Engineer: The target is a DUF2922 domain-containing protein from Tepidibacter.

Target sequence: MEKRLDMKFVKSDGKKVTVKVHSLKDDVDDSAIDALMDYIVSKNLFKFSGESIVKKESAEIVTTQTENVHIN

Starting minibinder: GGVKVAFLIAGLDKIPPLSSRSILKFFNPALILFRKLKKGKIIIRNKNGKELLIIRKTSEDTVDFIPKPVTKEDMEEDEELDVELIEEEQ

Predicted starting complex, target first:
């Protein structure tokens, strides 16, 4: 199973942006994710269309499962 | 910079030279250019050319952090990392 973290933020113009973290570790808890989102807002490392991220909005963990199908 | 926590969450907490002089020297200039792109990626490699992390922008409102599988042999203390910026068709 693979996990991806999808974090959503709001920009200064009110529009939304997404930061995704692929191959998320199995033991990441909500408090670690919350702290990461606060860090992203405080450092504002990625401007989107010249606008700064001003607040966190939501986060989701997306789990993907791959099943092999037997073929001849 | 600010990517250390993302590396920890994505399972790259075993890359000790994130604060190394080479990653700091080249990563910030690459990030400045990357912020202006609608599409593009930053690839971080070890000295043997193995990809360790890809930071990808596929649209102007989304950034992906894609850590690559690594072994202990792929990561050495104080290793200089290579940072490459690839512009994609806008």

None of these binders has been made or tested; structures and outcomes alike are predictions.

What does the binder mutation Ile9Met do?

Analyst: It scores about the same, so the starting design remains the current lead. In the binder's first helix, Ile9 rests against target Val28 and Leu36 and shares a backbone hydrogen bond with target Lys25. Methionine trades these for contact with target Ala32, apparently an even exchange.

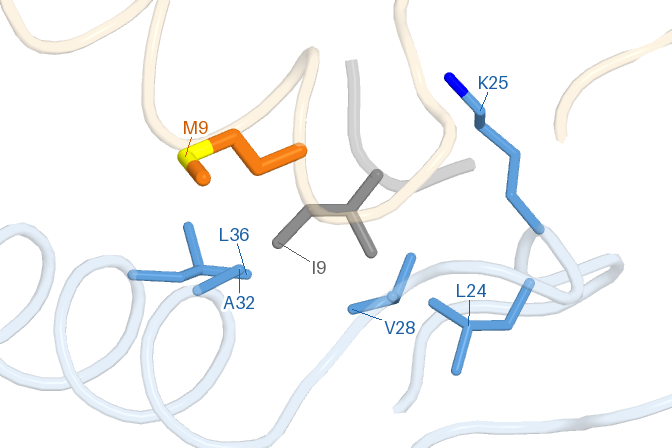
Ile9Met near target Lys25, Val28, Ala32 and Leu36, with the old side chain gray, the new one orange and target residues blue. The close-ups each come from a single predicted structure, whose polar contacts are dashed; the discussion ignores those that don't recur across predictions.

Engineer: How about Leu8Tyr/Thr62Gln/Asp64Tyr/Pro67Lys?

Analyst: That is far inferior by the score. Binder Thr62, Asp64 and Pro67, on the third strand, cover target Lys20 and His22, with Asp64 hydrogen-bonding to the histidine; Leu8 only grazes target Lys25. The variant cannot be placed reliably. Larger side chains may disrupt the strand's fit, but no single mutation can be blamed.

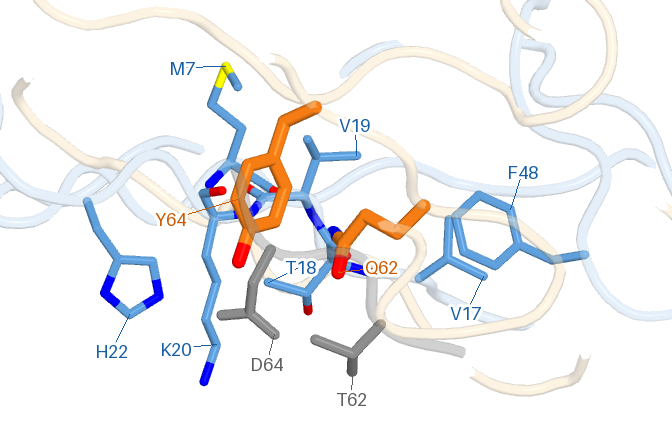
Asp64Tyr/Thr62Gln overlaid on the earlier pose, near target Lys20 and His22.

Engineer: And Ala10Pro/Lys57Phe/Glu60Phe/Val63Ile?

Analyst: Much less likely to bind, by the model, which finds no dependable pose. In the current lead, Glu60 hydrogen-bonds to target Ser49, and Val63 pairs with the backbone of target Thr18 and Lys20. Phenylalanine cannot make glutamate's side-chain bonds, and proline could distort the first helix.

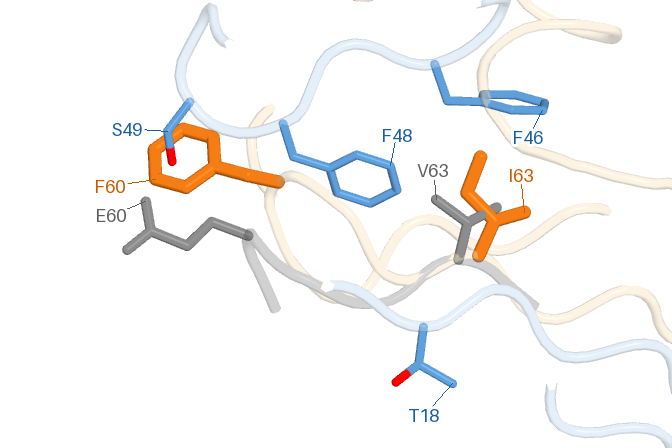
Val63Ile/Glu60Phe overlaid on the earlier pose, near target Thr18, Phe48 and Ser49.

Engineer: What comes of Ile9Val/Gly11Asn/Arg35Lys/Pro67Trp?

Analyst: The score rates it far inferior. Valine shortens a side chain that meets target Val28 and Leu36, while tryptophan adds bulk where Pro67 meets target His22. Either might hurt, but without a trustworthy pose the cause stays open.

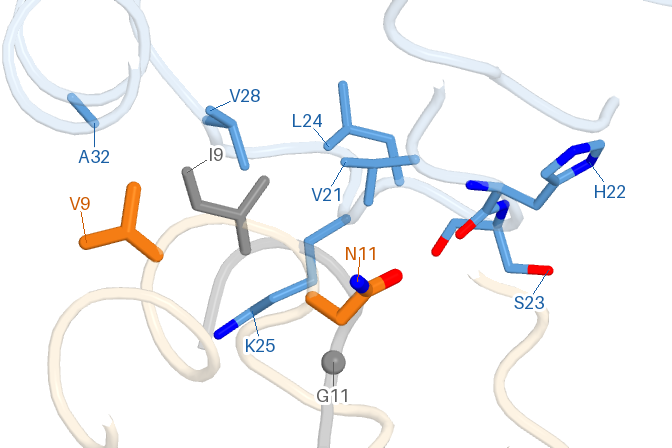
Ile9Val/Gly11Asn overlaid on the earlier pose, near target Lys25 and Val28.

Engineer: What about Arg35Glu?

Analyst: It is superior by the score and becomes the current lead. Arg35, in the binder's second helix, presses a positive charge against target Lys47. Glutamate only brushes that lysine, so the benefit probably comes from relieving repulsion. Binder Val63 also gains contact with target Val19.

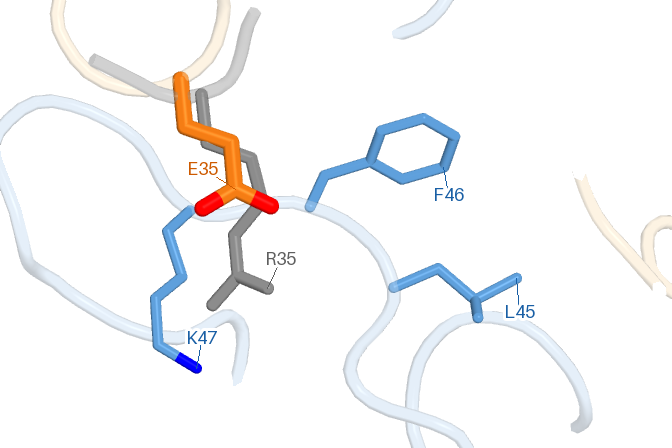
Arg35Glu near target Leu45, Phe46 and Lys47.

Engineer: How does Lys57Glu fare?

Analyst: By the model, it is far less likely to bind. Lys57, on the binder's second strand, skims target Lys47; glutamate holds no lasting contact. The pose shifts, and binder Phe27 meets target Leu45. These contacts do not explain so large a drop.

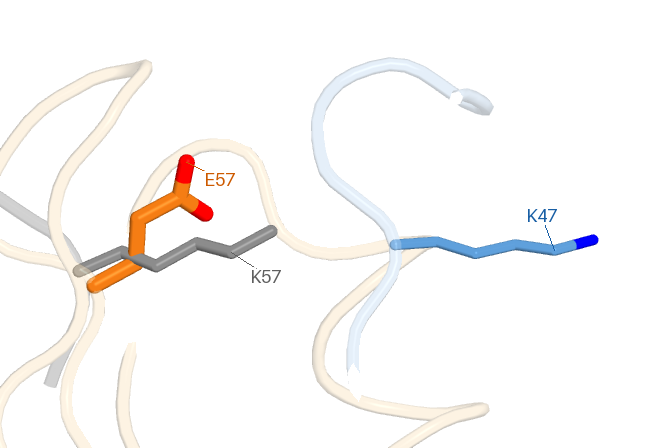
Lys57Glu near target Lys47.

Engineer: And Phe65Ile?

Analyst: The score is essentially level, so Phe65 stays. Both residues lie against target Val19, Val21 and Phe46 and make backbone hydrogen bonds to target Lys20 and His22. A hydrophobic side chain seems sufficient here, with or without a ring. Binder Val63 exchanges contact with target Val19 for Phe46.

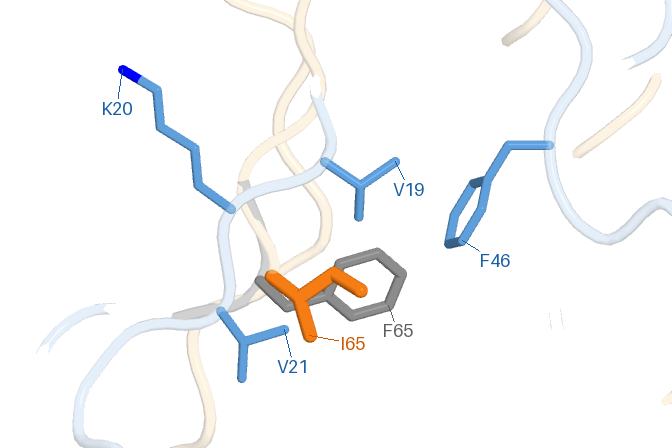
Phe65Ile near target Val19, Lys20, Val21 and Phe46.

Engineer: What does Asp13Glu/Phe34Leu/Asp61Asn give?

Analyst: A design more likely to bind, by the model, and all three mutations carry forward. Binder positions 13 and 34 lack stable contacts just before this step; now Glu13 forms a salt bridge with target Lys25, and Leu34 meets target Phe46. Asn61 keeps aspartate's contacts with target Val17 and Thr18 and adds a hydrogen bond to target Lys11. Binder Glu35 also bonds to the backbone of target Lys47. Any of these could contribute.

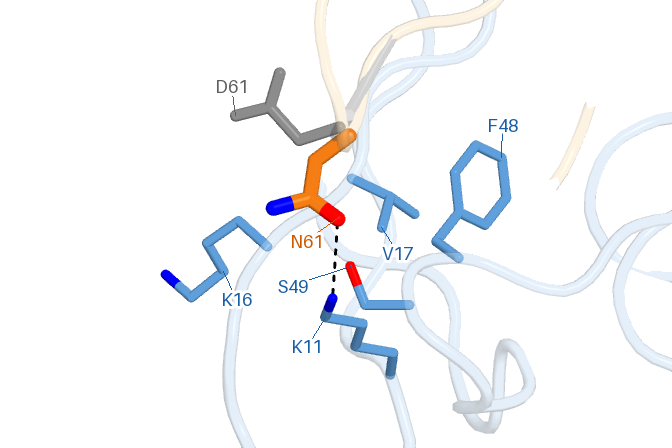
Asp61Asn near target Lys11 and Val17.

Engineer: How about Gly2Ala/Ala10Leu/Leu85Phe?

Analyst: Far inferior by the score. The old residues touch the target faintly at most. Ala2 now reaches target Tyr39 and Leu10 settles against target Val21, while position 85 stays unengaged. But the pose moves, and binder Val5 loses target Tyr39, Lys43 and Leu45, suggesting that added bulk displaces the first helix.

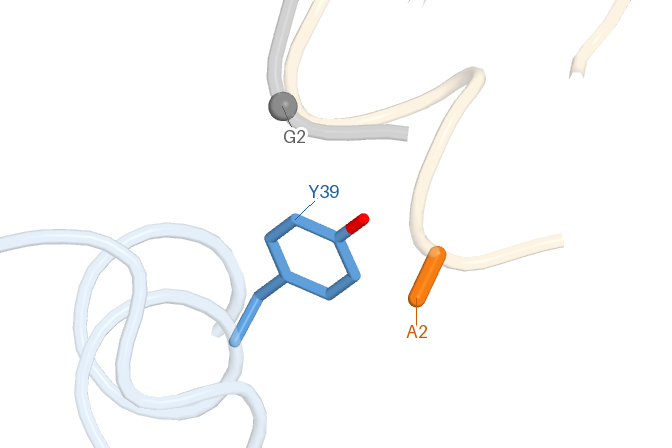
Gly2Ala near target Tyr39, with the old binder overlaid on the new pose.

Engineer: And Gly1Ser/Ala6Ile/Gly11Ser/Leu31Lys?

Analyst: This is superior by the score and takes over as the current lead. Ser11 makes a backbone hydrogen bond to target Lys25, which glycine only grazes. Lys31 keeps leucine's contact with target Phe46 but not Leu45, and Ser1 and Ile6 make little or no contact.

The binder also shifts: its Val5 gains target Ile40, Ile9 gains target Val21, and Leu12 pairs with the backbone of target Lys25. Together these seem to outweigh losing the Glu13 salt bridge and Val5's contacts with target Lys43 and Leu45.

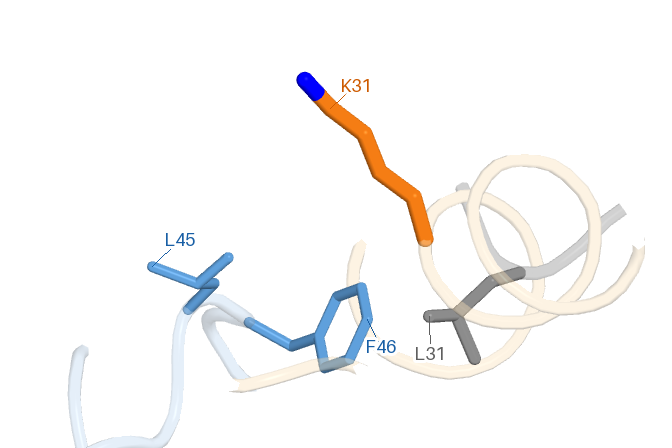
Leu31Lys near target Leu45 and Phe46.

Engineer: What happens with Ser1Ile/Val5Tyr/Leu8Ile/Asn61Ile?

Analyst: Binding becomes much less likely, by the model, and no reliable pose emerges. Binder Val5 and Leu8 fit against the target helix at Leu36, Tyr39 and Ile40, where different shapes may clash. Isoleucine also lacks the amide with which Asn61 can bond to target Lys11.

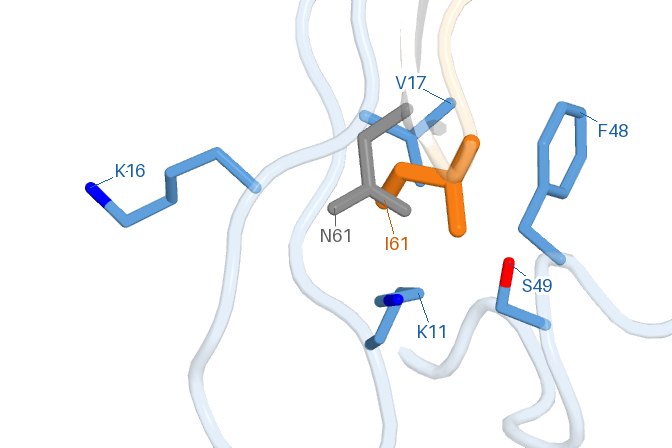
Asn61Ile overlaid on the earlier pose, near target Lys11 and Val17.

Engineer: What about Ile44Leu?

Analyst: It is inferior by the score. Neither residue, on the binder's first strand, steadily touches the target. Yet the pose changes, separating binder Val5 from target Ile40 and Leu8 from target Tyr39, and breaking Ser11's bond to target Lys25. Altered packing within the binder may be responsible.

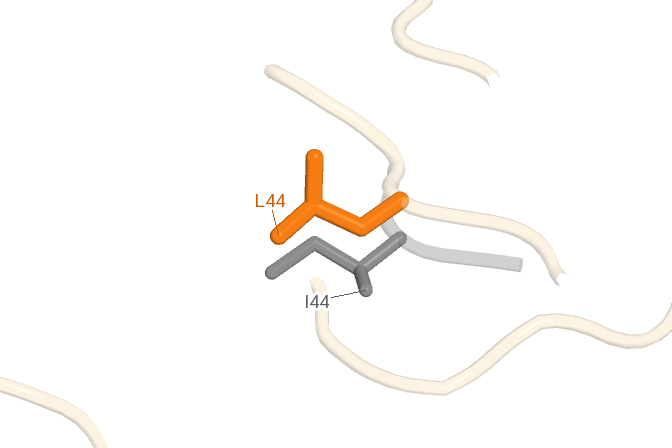
Ile44Leu, with no target residue close enough to draw.

Engineer: And Leu37Glu?

Analyst: The model makes it far less likely to bind. This loop leucine has no persistent target contact, and glutamate just brushes target Ser49. Elsewhere, binder Leu12 loses target Leu36, and Lys14 loses target Leu24 and Lys25, so the harm looks indirect.

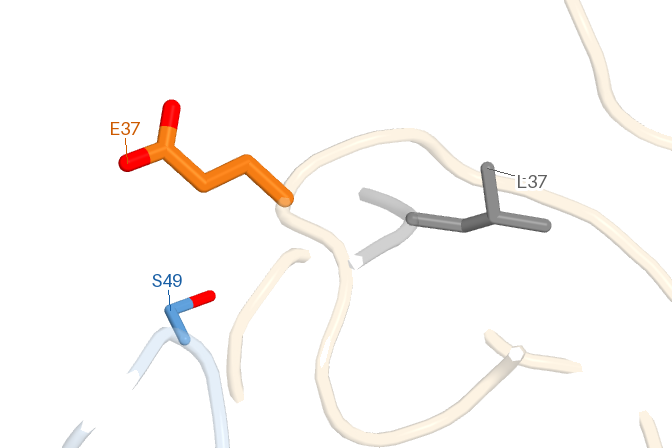
Leu37Glu near target Ser49, with the old binder overlaid on the new pose.

Engineer: How does Asn28Leu/Leu37Glu/Asp64Glu do?

Analyst: By the score, this step is far inferior. Binder position 28 stays unengaged, and Glu37 rests on target Ser49. Glu64 retains contact with target Lys20 and the hydrogen bond to His22, but no longer packs against that histidine. Leu37Glu is costly alone and could account for the result.

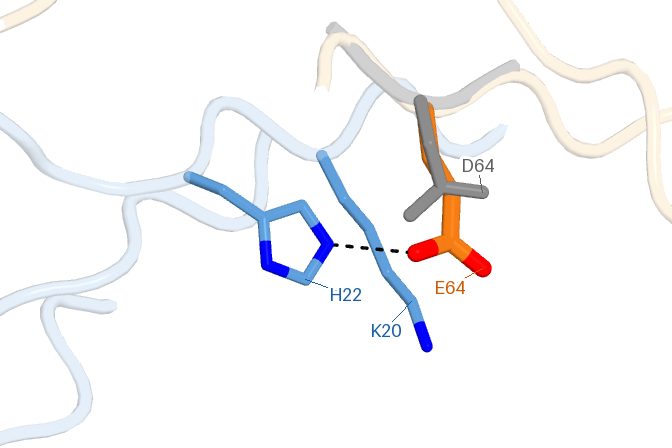
Asp64Glu near target Lys20 and His22.

Engineer: What of Phe27Met/Asn61Asp/Phe65Ser/Ile66Leu?

Analyst: It is much less likely to bind, by the model, and its placement is uncertain. In the current lead, Phe27, Phe65 and Ile66 touch target Phe46, Val19 and His22, respectively. Serine removes the hydrophobic bulk that isoleucine preserves at position 65, and aspartate may forfeit the bond to target Lys11, though neither effect is isolated.

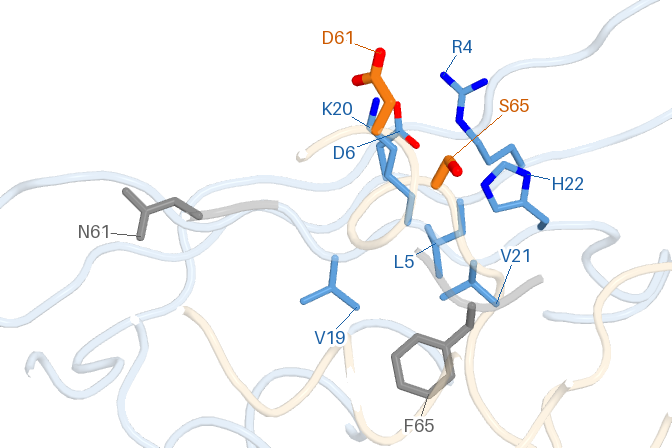
Asn61Asp/Phe65Ser overlaid on the earlier pose, near target Val19, Lys20 and His22.

Engineer: And Gly2Asn/Lys14Ala/Glu35Leu/Glu60Ile?

Analyst: The score puts it far inferior, with no credible pose. Binder Lys14 forms a salt bridge with target Asp26, Glu35 bonds to the backbone of target Lys47, and Glu60 bonds to target Ser49. Nonpolar side chains cannot replace those interactions, and Asn2 may crowd a spot where glycine grazes the target.

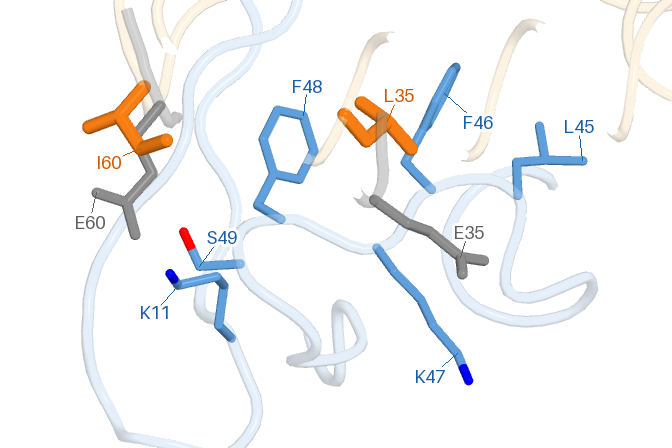
Glu35Leu/Glu60Ile near target Phe46, Lys47 and Ser49.

Engineer: Which design comes out best?

Analyst: The one carrying Gly1Ser/Ala6Ile/Gly11Ser/Asp13Glu/Leu31Lys/Phe34Leu/Arg35Glu/Asp61Asn. It is far superior to the start by the score, with a confidently predicted interface.

Its sequence: SGVKVIFLIASLEKIPPLSSRSILKFFNPAKILLEKLKKGKIIIRNKNGKELLIIRKTSENTVDFIPKPVTKEDMEEDEELDVELIEEEQ

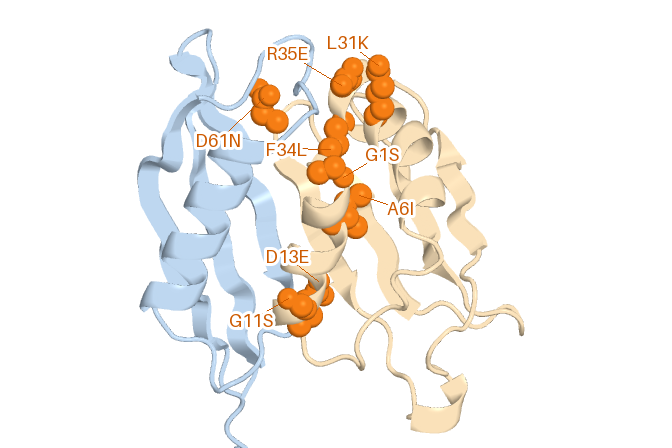
The final complex, with the target pale blue, the binder pale orange and side chains that differ from the start as orange spheres.

Engineer: What does this target want from a binder?

Analyst: The predictions favor backbone pairing between binder positions 61, 63 and 65 and target Thr18, Lys20 and His22. That goes with hydrophobic side chains at 63 and 65, and hydrogen-bonding ones at 60, 61 and 64 for target Ser49, Lys11 and His22.

They also favor aliphatic residues at binder 5, 8, 9 and 12 against target Leu36, Tyr39 and Ile40, backbone bonds to target Lys25, and a lysine at 14 facing target Asp26. The binder's second helix surrounds target Phe46 with Phe27, Ala30, Lys31 and Leu34, and glutamate is preferred over arginine at 35, beside target Lys47.

They disfavor glutamate at binder 37 or 57 and leucine at 44, although those positions hardly touch the target. Adding bulk at 2, 5 or 10 and stripping the polar contacts also look risky, though that evidence comes only from combined mutations.